# Tuning a minibinder against Csm2

The starting design is a helical minibinder of 68 residues, set against the CRISPR system Cms protein Csm2 from a Candidatus Aminicenantes bacterium.

Target sequence: MNYPKNFSSQSARPTPNNDNKVNEARIKKVLDGDAAEMNKYANELAEYYLPGKENEKLSTSQIRNFLDEIQKMKEFSANKLQLLRPKLAYAAGRHKGRVRDFRDLIEKLIEKTNKDNFDHFKNFVEAIVAYHRFHGGK

Starting binder: SKIEEYLKEYLKNGSIDALVDFFRLFLEENAGDSKEELEKKLEEKLKKFTSDPKKIAEIKEIFKSIIQ

Folding the sequences together gives this model.
Amino acid sequence: MNYPKNFSSQSARPTPNNDNKVNEARIKKVLDGDAAEMNKYANELAEYYLPGKENEKLSTSQIRNFLDEIQKMKEFSANKLQLLRPKLAYAAGRHKGRVRDFRDLIEKLIEKTNKDNFDHFKNFVEAIVAYHRFHGGK
Amino acid sequence: SKIEEYLKEYLKNGSIDALVDFFRLFLEENAGDSKEELEKKLEEKLKKFTSDPKKIAEIKEIFKSIIQ
């Protein structure tokens, strides 16, 4: 019984992103200004954040409020950016579901955001919100 | 405790990362508390580690913006 055609799947390796869809390699590409990757990843994340049950999804108001905070930052401010992290922790403590996965994504993005790539960070969050509205309709 | 270590680090050197981690853990330990309960508990904890009213007021104002 010799079937080498399943060779690549026998190791049962866990994928590093199956818990919350945070992918550091894709984040790097987005923050480096890869617009095609930005749109592709944002679209996938937006679909992921819309689970079948209402209490498990990231709501439009939660995403929009967060985007408003980012849009108020006309210039990069490391201190203001860091303060978004506990705001998301507060929201995650009051709302179950995908808001925790969104927080995990934002935590990783903030860790890698600086003055040079801040506009790419903002564009990525805006894209996630746009695709989220497209997929969720509201 | 780990949460108190973060507060001490912020008070010593002003590390925003330490303050962020302090607030995150504080909010997780007190999940479900009302805003009034959170603010009361925060002030009680701050007074254990500093008597400087300027620092206490600054930390409280940042915290209010987080839970508004």
């Amino acid at each position: 019984m010799n079937y080498p055609k399943n060779f690549s799947s026998q190791s049962a390796r866990p994928t590093p992103n199956n818990d919350n869809k945070v992918n550091e390699a894709r984040i790097k590409k987005v923050l480096d200004g890869d617009a095609a990757e930005m749109n592709k990843y944002a679209n996938e994340l937006a679909e992921y954040y819309l689970p079948g049950k209402e209490n498990e999804k990231l709501s439009t108001s939660q995403i929009r409020n967060f985007l408003d905070e980012i849009q108020k930052m006309k210039e990069f401010s490391a201190n203001k950016l860091q303060l978004l992290r506990p705001k998301l922790a507060y929201a995650a403590g009051r709302h179950k579901g995908r808001v925790r996965d969104f927080r995990d994504l934002i935590e990783k993005l903030i860790e890698k955001t600086n003055k040079d790539n801040f506009d790419h960070f903002k564009n990525f969050v805006e894209a996630i919100v746009a695709y989220h509205r497209f997929h969720g309709g509201k | 405790s780990k949460i108190e270590e973060y507060l001490k680090e912020y008070l010593k050197n002003g590390s925003i990362d330490a303050l962020v981690d302090f607030f995150r853990l504080f909010l997780e330990e007190n999940a479900g508390d009302s805003k009034e309960e959170l603010e009361k508990k925060l002030e009680e904890k701050l007074k254990k580690f500093t008597s400087d009213p300027k620092k206490i007021a600054e930390i409280k104002e940042i915290f209010k913006s987080i839970i508004q």

Every structure and outcome here is a model's prediction, not an experimental finding.

The binder's second helix supplies much of the interface. Its Ile16, Val20, Phe23 and Leu27 lie along the target helix running from Asn79 to Tyr90. Binder Asp21 forms a salt bridge with target Arg85, which also has binder Arg24 nearby. The binder's Asp33 makes a backbone hydrogen bond to target Arg94, while its third and fourth helices cover target Leu83, Pro86, Lys87 and Tyr90.

All mutations are in the binder. Each trial starts from the best design so far, called the parent sequence.

## Trial 1

Q: Compared with the parent sequence, does the Phe23Asp + Leu38Arg version have improved binding?

A: No, predicted binding declines. Binder Phe23 and Leu38 rest on target Pro86 and Tyr90 respectively, but the variant cannot be placed reliably. Charged groups probably suit these ring surfaces poorly, though neither mutation is tested alone.

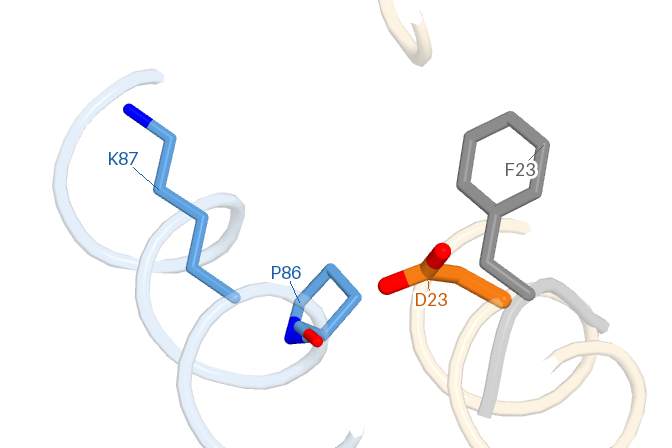
Phe23Asp overlaid on the parent's pose, with the old side chain gray, the new one orange, and target Pro86 and Lys87 blue. The close-ups each come from a single predicted structure, whose polar contacts are dashed; only those that persist from model to model count as bonds in the text.

## Trial 2

Q: What does Asp17Phe + Arg24Asp do to affinity?

A: It lowers the computed affinity. In the parent sequence, Asp17 grazes target Gln82, and Arg24 lies against target Ala89, near Arg85. An aspartate might be expected to complement that target arginine, but the variant has no dependable pose, so contacts cannot explain the loss.

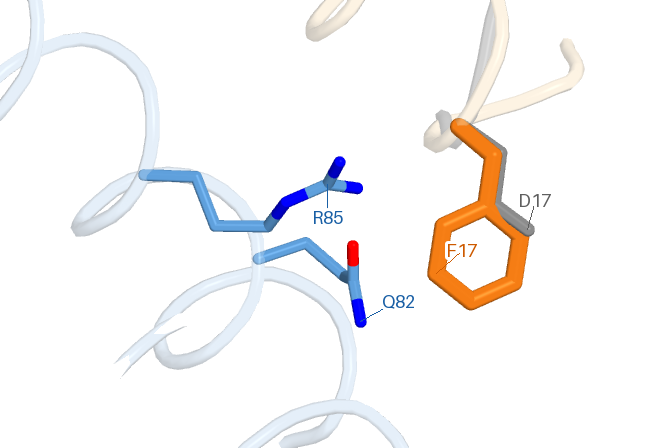
Asp17Phe overlaid on the parent's pose, beside target Gln82 and Arg85.

## Trial 3

Q: Does Ile62Trp + Ser65Thr bring about stronger binding?

A: No, modelled binding weakens. On the binder's fourth helix, Ile62 meets target Leu83 and Ser65 just reaches target Lys87. The variant's placement is uncertain. Tryptophan may be too bulky here, or the branched threonine may suit the helix less well.

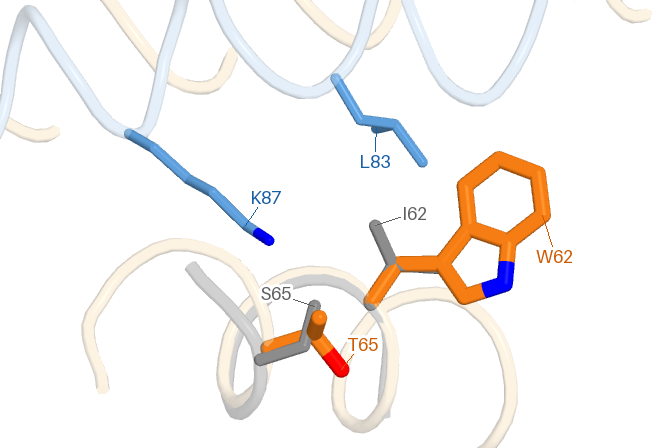
Ile62Trp + Ser65Thr overlaid on the parent's pose, with target Leu83 and Lys87.

## Trial 4

Q: How does Ile16Ala affect recognition of the target?

A: Recognition is predicted to suffer. Binder Ile16 leans on target Asn79, and with alanine no convincing arrangement emerges. A lone methyl group is probably too short to support this end of the interface.

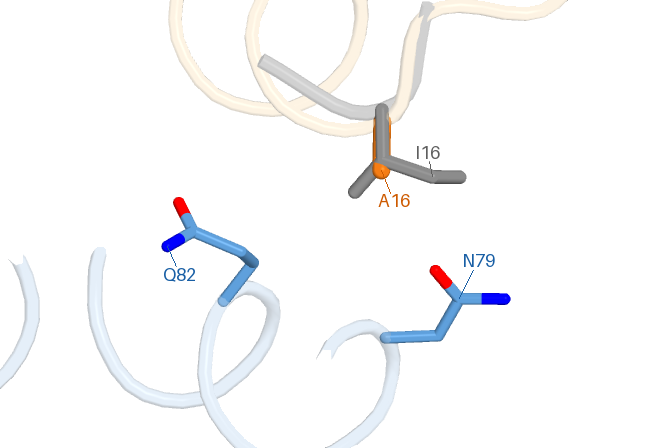
Ile16Ala overlaid on the parent's pose, near target Asn79 and Gln82.

## Trial 5

Q: Does the Ile16Leu + Val20Ala version improve on the parent sequence?

A: Yes, predicted binding improves. Binder Leu16 keeps the contact with target Asn79. Binder Ala20 still touches target Gln82 but no longer reaches Arg85, and binder Asp17 now settles against that glutamine. A smaller residue 20 may let the helices sit more comfortably together, although the two effects are not separated. Both mutations carry forward.

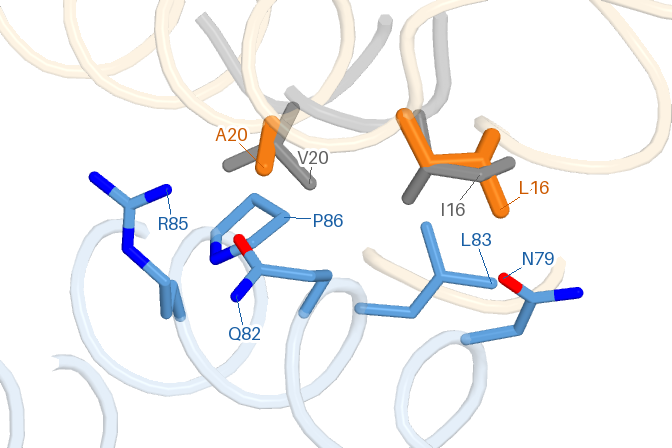
Ile16Leu + Val20Ala facing target Asn79, Gln82, Leu83, Arg85 and Pro86.

## Trial 6

Q: What happens to affinity with Ala20Phe?

A: Computed affinity falls. The ring reaches beyond target Gln82 to Leu83 and Pro86, and binder Ile66 also gains target Leu83. However, binder Leu16 loses target Asn79 and binder Phe23 loses target Pro86. The added bulk seems to dislodge its neighbours.

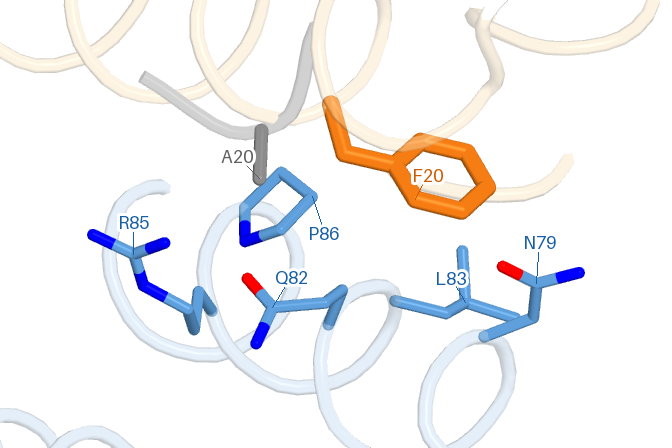
Ala20Phe among target Asn79, Gln82, Leu83, Arg85 and Pro86.

## Trial 7

Q: Does Ala20Ile + Asp21Glu give stronger binding than the parent sequence?

A: No, binding is expected to weaken. Binder Ile20 adds contacts with target Leu83, Arg85 and Pro86, and binder Glu21 preserves the salt bridge, but binder Asp17 comes away from target Gln82. Crowding at position 20 is plausible, though the longer acid could contribute.

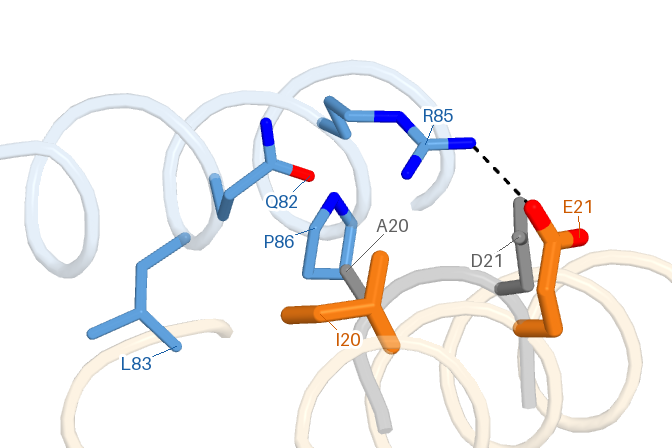
Ala20Ile + Asp21Glu opposite target Gln82, Leu83, Arg85 and Pro86.

## Trial 8

Q: What is the effect of Arg24Val on recognition?

A: Modelled recognition improves. Binder Arg24 holds a positive charge near target Arg85, whereas valine nestles against that arginine and target Pro86. The gain probably comes from exchanging repulsion for compact, nonpolar contact. Val24 joins the parent sequence.

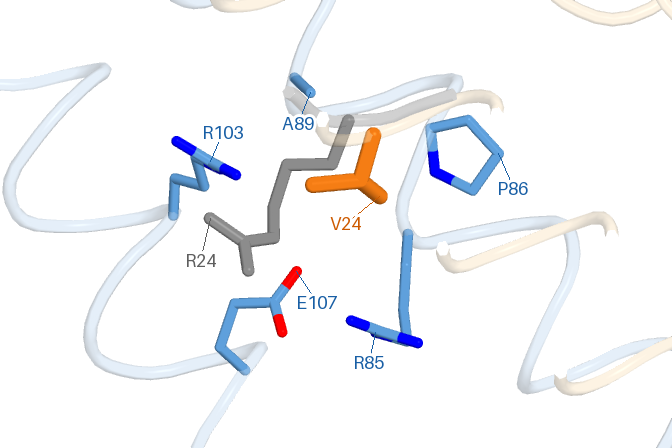
Arg24Val with target Arg85, Pro86, Ala89, Arg103 and Glu107.

## Trial 9

Q: Is binding improved in the Leu27Ala + Ile67Val version?

A: No, it declines in the prediction. Binder Leu27 spans target Pro86 and Tyr90, while alanine reaches only the tyrosine. Binder residue 67 touches that same tyrosine before and after. Both mutations remove hydrophobic surface, so thinner packing is a likely cause, with the share of each unknown.

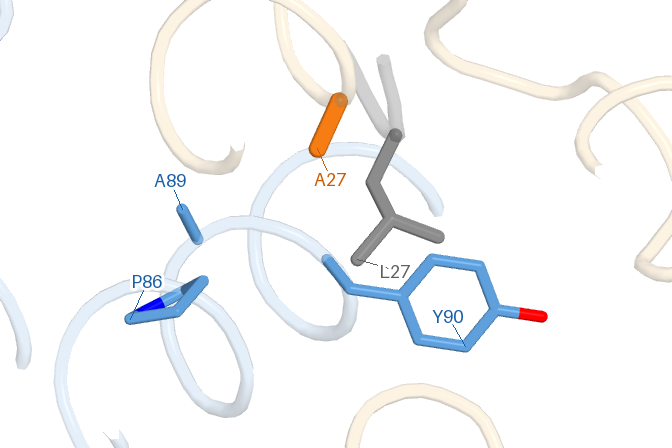
Leu27Ala beside target Pro86, Ala89 and Tyr90.

## Trial 10

Q: What does Ala20Gln do to affinity?

A: It lowers predicted affinity sharply. Glutamine keeps alanine's contact with target Gln82 and extends to Leu83. It probably pushes a polar amide into a tight space, giving up water without a compensating hydrogen bond.

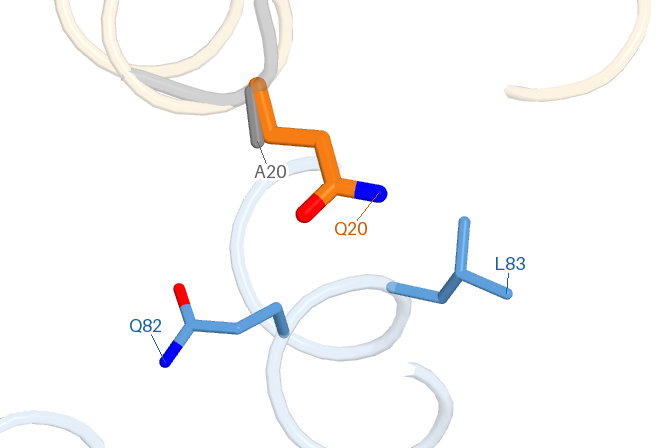
Ala20Gln near target Gln82 and Leu83, with the parent binder overlaid on the variant's pose.

## Trial 11

Q: Does Val24Phe produce stronger binding?

A: No, computed binding is far weaker. Phenylalanine leaves valine's partners, target Arg85 and Pro86, for target Ala89, Arg103 and Glu107. The ring appears too large for valine's niche and ends up beside charged groups instead.

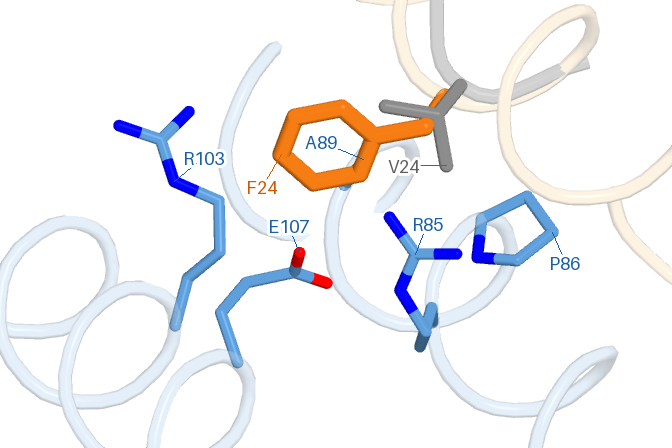
Val24Phe with target Arg85, Pro86, Ala89, Arg103 and Glu107.

## Trial 12

Q: How does Asp17Lys change recognition of the target?

A: Recognition is predicted to improve. Both side chains lie against target Gln82, and lysine also brings a positive charge near target Arg85. That would ordinarily be unfavorable, so the contacts do not explain the gain. Lys17 is kept in the parent sequence.

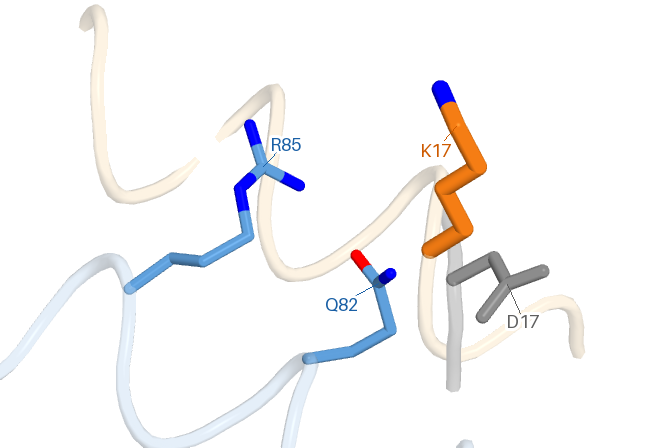
Asp17Lys next to target Gln82 and Arg85.

## Trial 13

Q: Does the Lys35Met version bind better than the parent sequence?

A: No, predicted binding is on a par. From the binder's third helix, either side chain only brushes target Tyr90, which suggests that this peripheral spot gains little from a nonpolar residue. The parent sequence keeps Lys35.

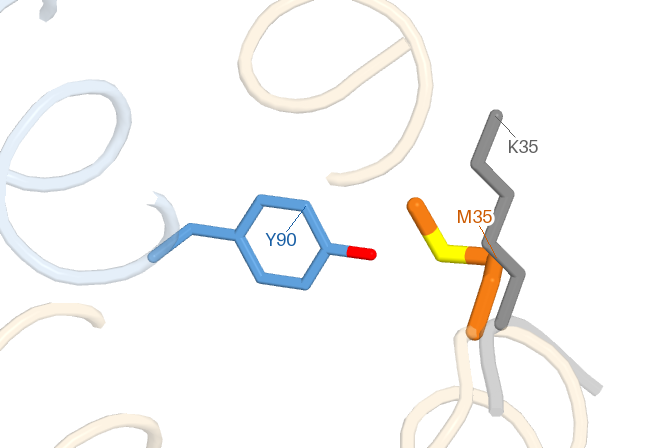
Lys35Met near target Tyr90.

## Trial 14

Q: What does Leu16Ile + Glu28Tyr do to affinity?

A: It raises the modelled affinity. Binder Glu28 forms a salt bridge with target Arg103. Tyrosine instead lies against that arginine, hydrogen bonds to it, and reaches target Ala89 and the target loop of Ala12, Arg13 and Pro14. The restored binder Ile16 keeps target Asn79 and, like binder Ile62, gains target Leu83. The broad aromatic contact plausibly helps, but so might the packing around position 16. Both mutations carry forward.

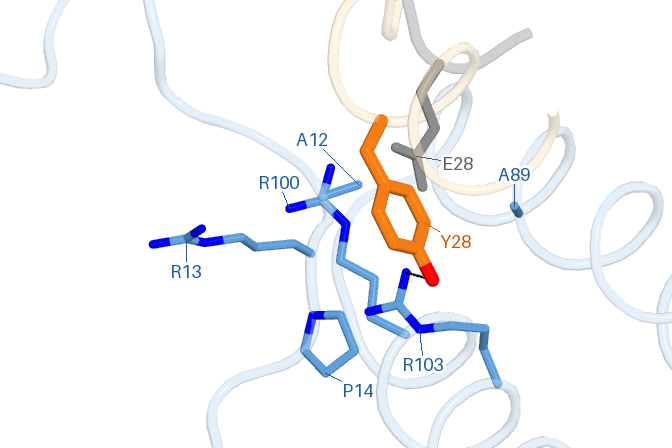
Glu28Tyr among target Ala12, Arg13, Pro14, Ala89, Arg100 and Arg103.

## Trial 15

Q: Does Ala20His + Gly32Ser bring about stronger binding?

A: No, much weaker binding is predicted. Binder His20 hydrogen bonds to the backbone of target Gln82 and Leu83 and touches Pro86, while binder loop residue 32 stays marginal. Despite new backbone hydrogen bonds elsewhere, binder Ile16 loses target Asn79 and Leu83, and binder Tyr28 loses its hydrogen bond to target Arg103. This resembles the earlier crowding at position 20, though replacing a flexible glycine may also cost something.

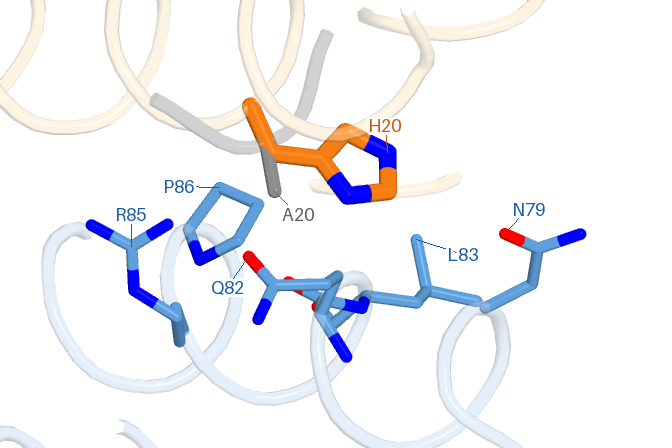
Ala20His facing target Asn79, Gln82, Leu83, Arg85 and Pro86.

## Trial 16

Q: What effect does Asp21Trp have on recognition?

A: Computed recognition suffers. The salt bridge with target Arg85 disappears, and the pose shifts as tryptophan meets that arginine and target Tyr3, Pro4, Asn6, Phe7 and Gln10. Binder Tyr6 and Lys17 also reach this N-terminal stretch, but binder Leu27 loses target Ala89 and binder Tyr28 loses target Arg13 and Pro14. The new contacts apparently do not repay those losses.

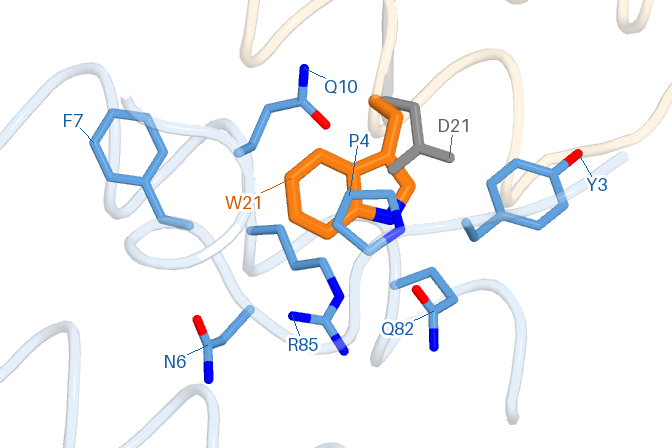
Asp21Trp with target Tyr3, Pro4, Asn6, Phe7, Gln10 and Arg85, the parent binder overlaid on the variant's pose.

## The resulting design

The best design comes from trial 14. It differs from the start by Asp17Lys + Val20Ala + Arg24Val + Glu28Tyr and is predicted to bind far better, with a confidently modelled interface.

Final binder: SKIEEYLKEYLKNGSIKALADFFVLFLYENAGDSKEELEKKLEEKLKKFTSDPKKIAEIKEIFKSIIQ

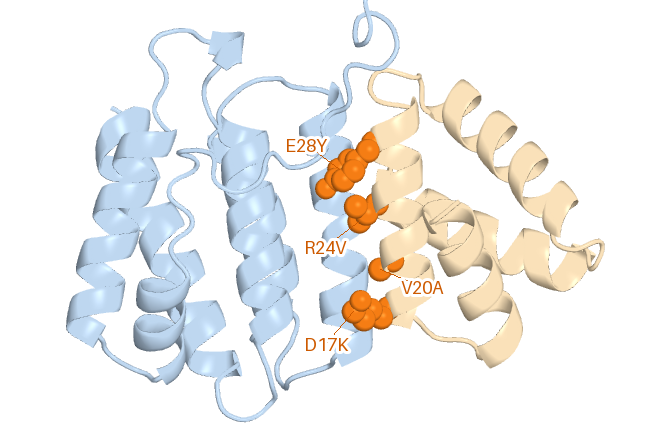
The final complex, with the target pale blue, the binder pale orange and side chains that differ from the start as orange spheres.

## What does Csm2 want from a binder?

The predictions favor a helix whose side chains match the space along target Asn79 to Tyr90. Binder position 16 suits isoleucine or leucine. Position 20 does best with alanine, as every variant that enlarges it fares worse, even when it adds contacts. Position 24 prefers compact valine to arginine or phenylalanine. At position 28 there is room for a tyrosine between target Arg103 and the nearby loop, though its benefit is seen only in a pair.

Among charged residues, the favored binder has Asp21 paired with target Arg85, and lysine at position 17 for reasons that remain unclear. It also retains hydrophobic Phe23, Leu27, Leu38, Ile62, Ile66 and Ile67 over target Leu83, Pro86 and Tyr90.

The models argue against adding charge to that hydrophobic face, trimming it, or placing bulky rings at binder positions 20, 21 and 24. Extra contacts seem to be worth little when they displace existing ones.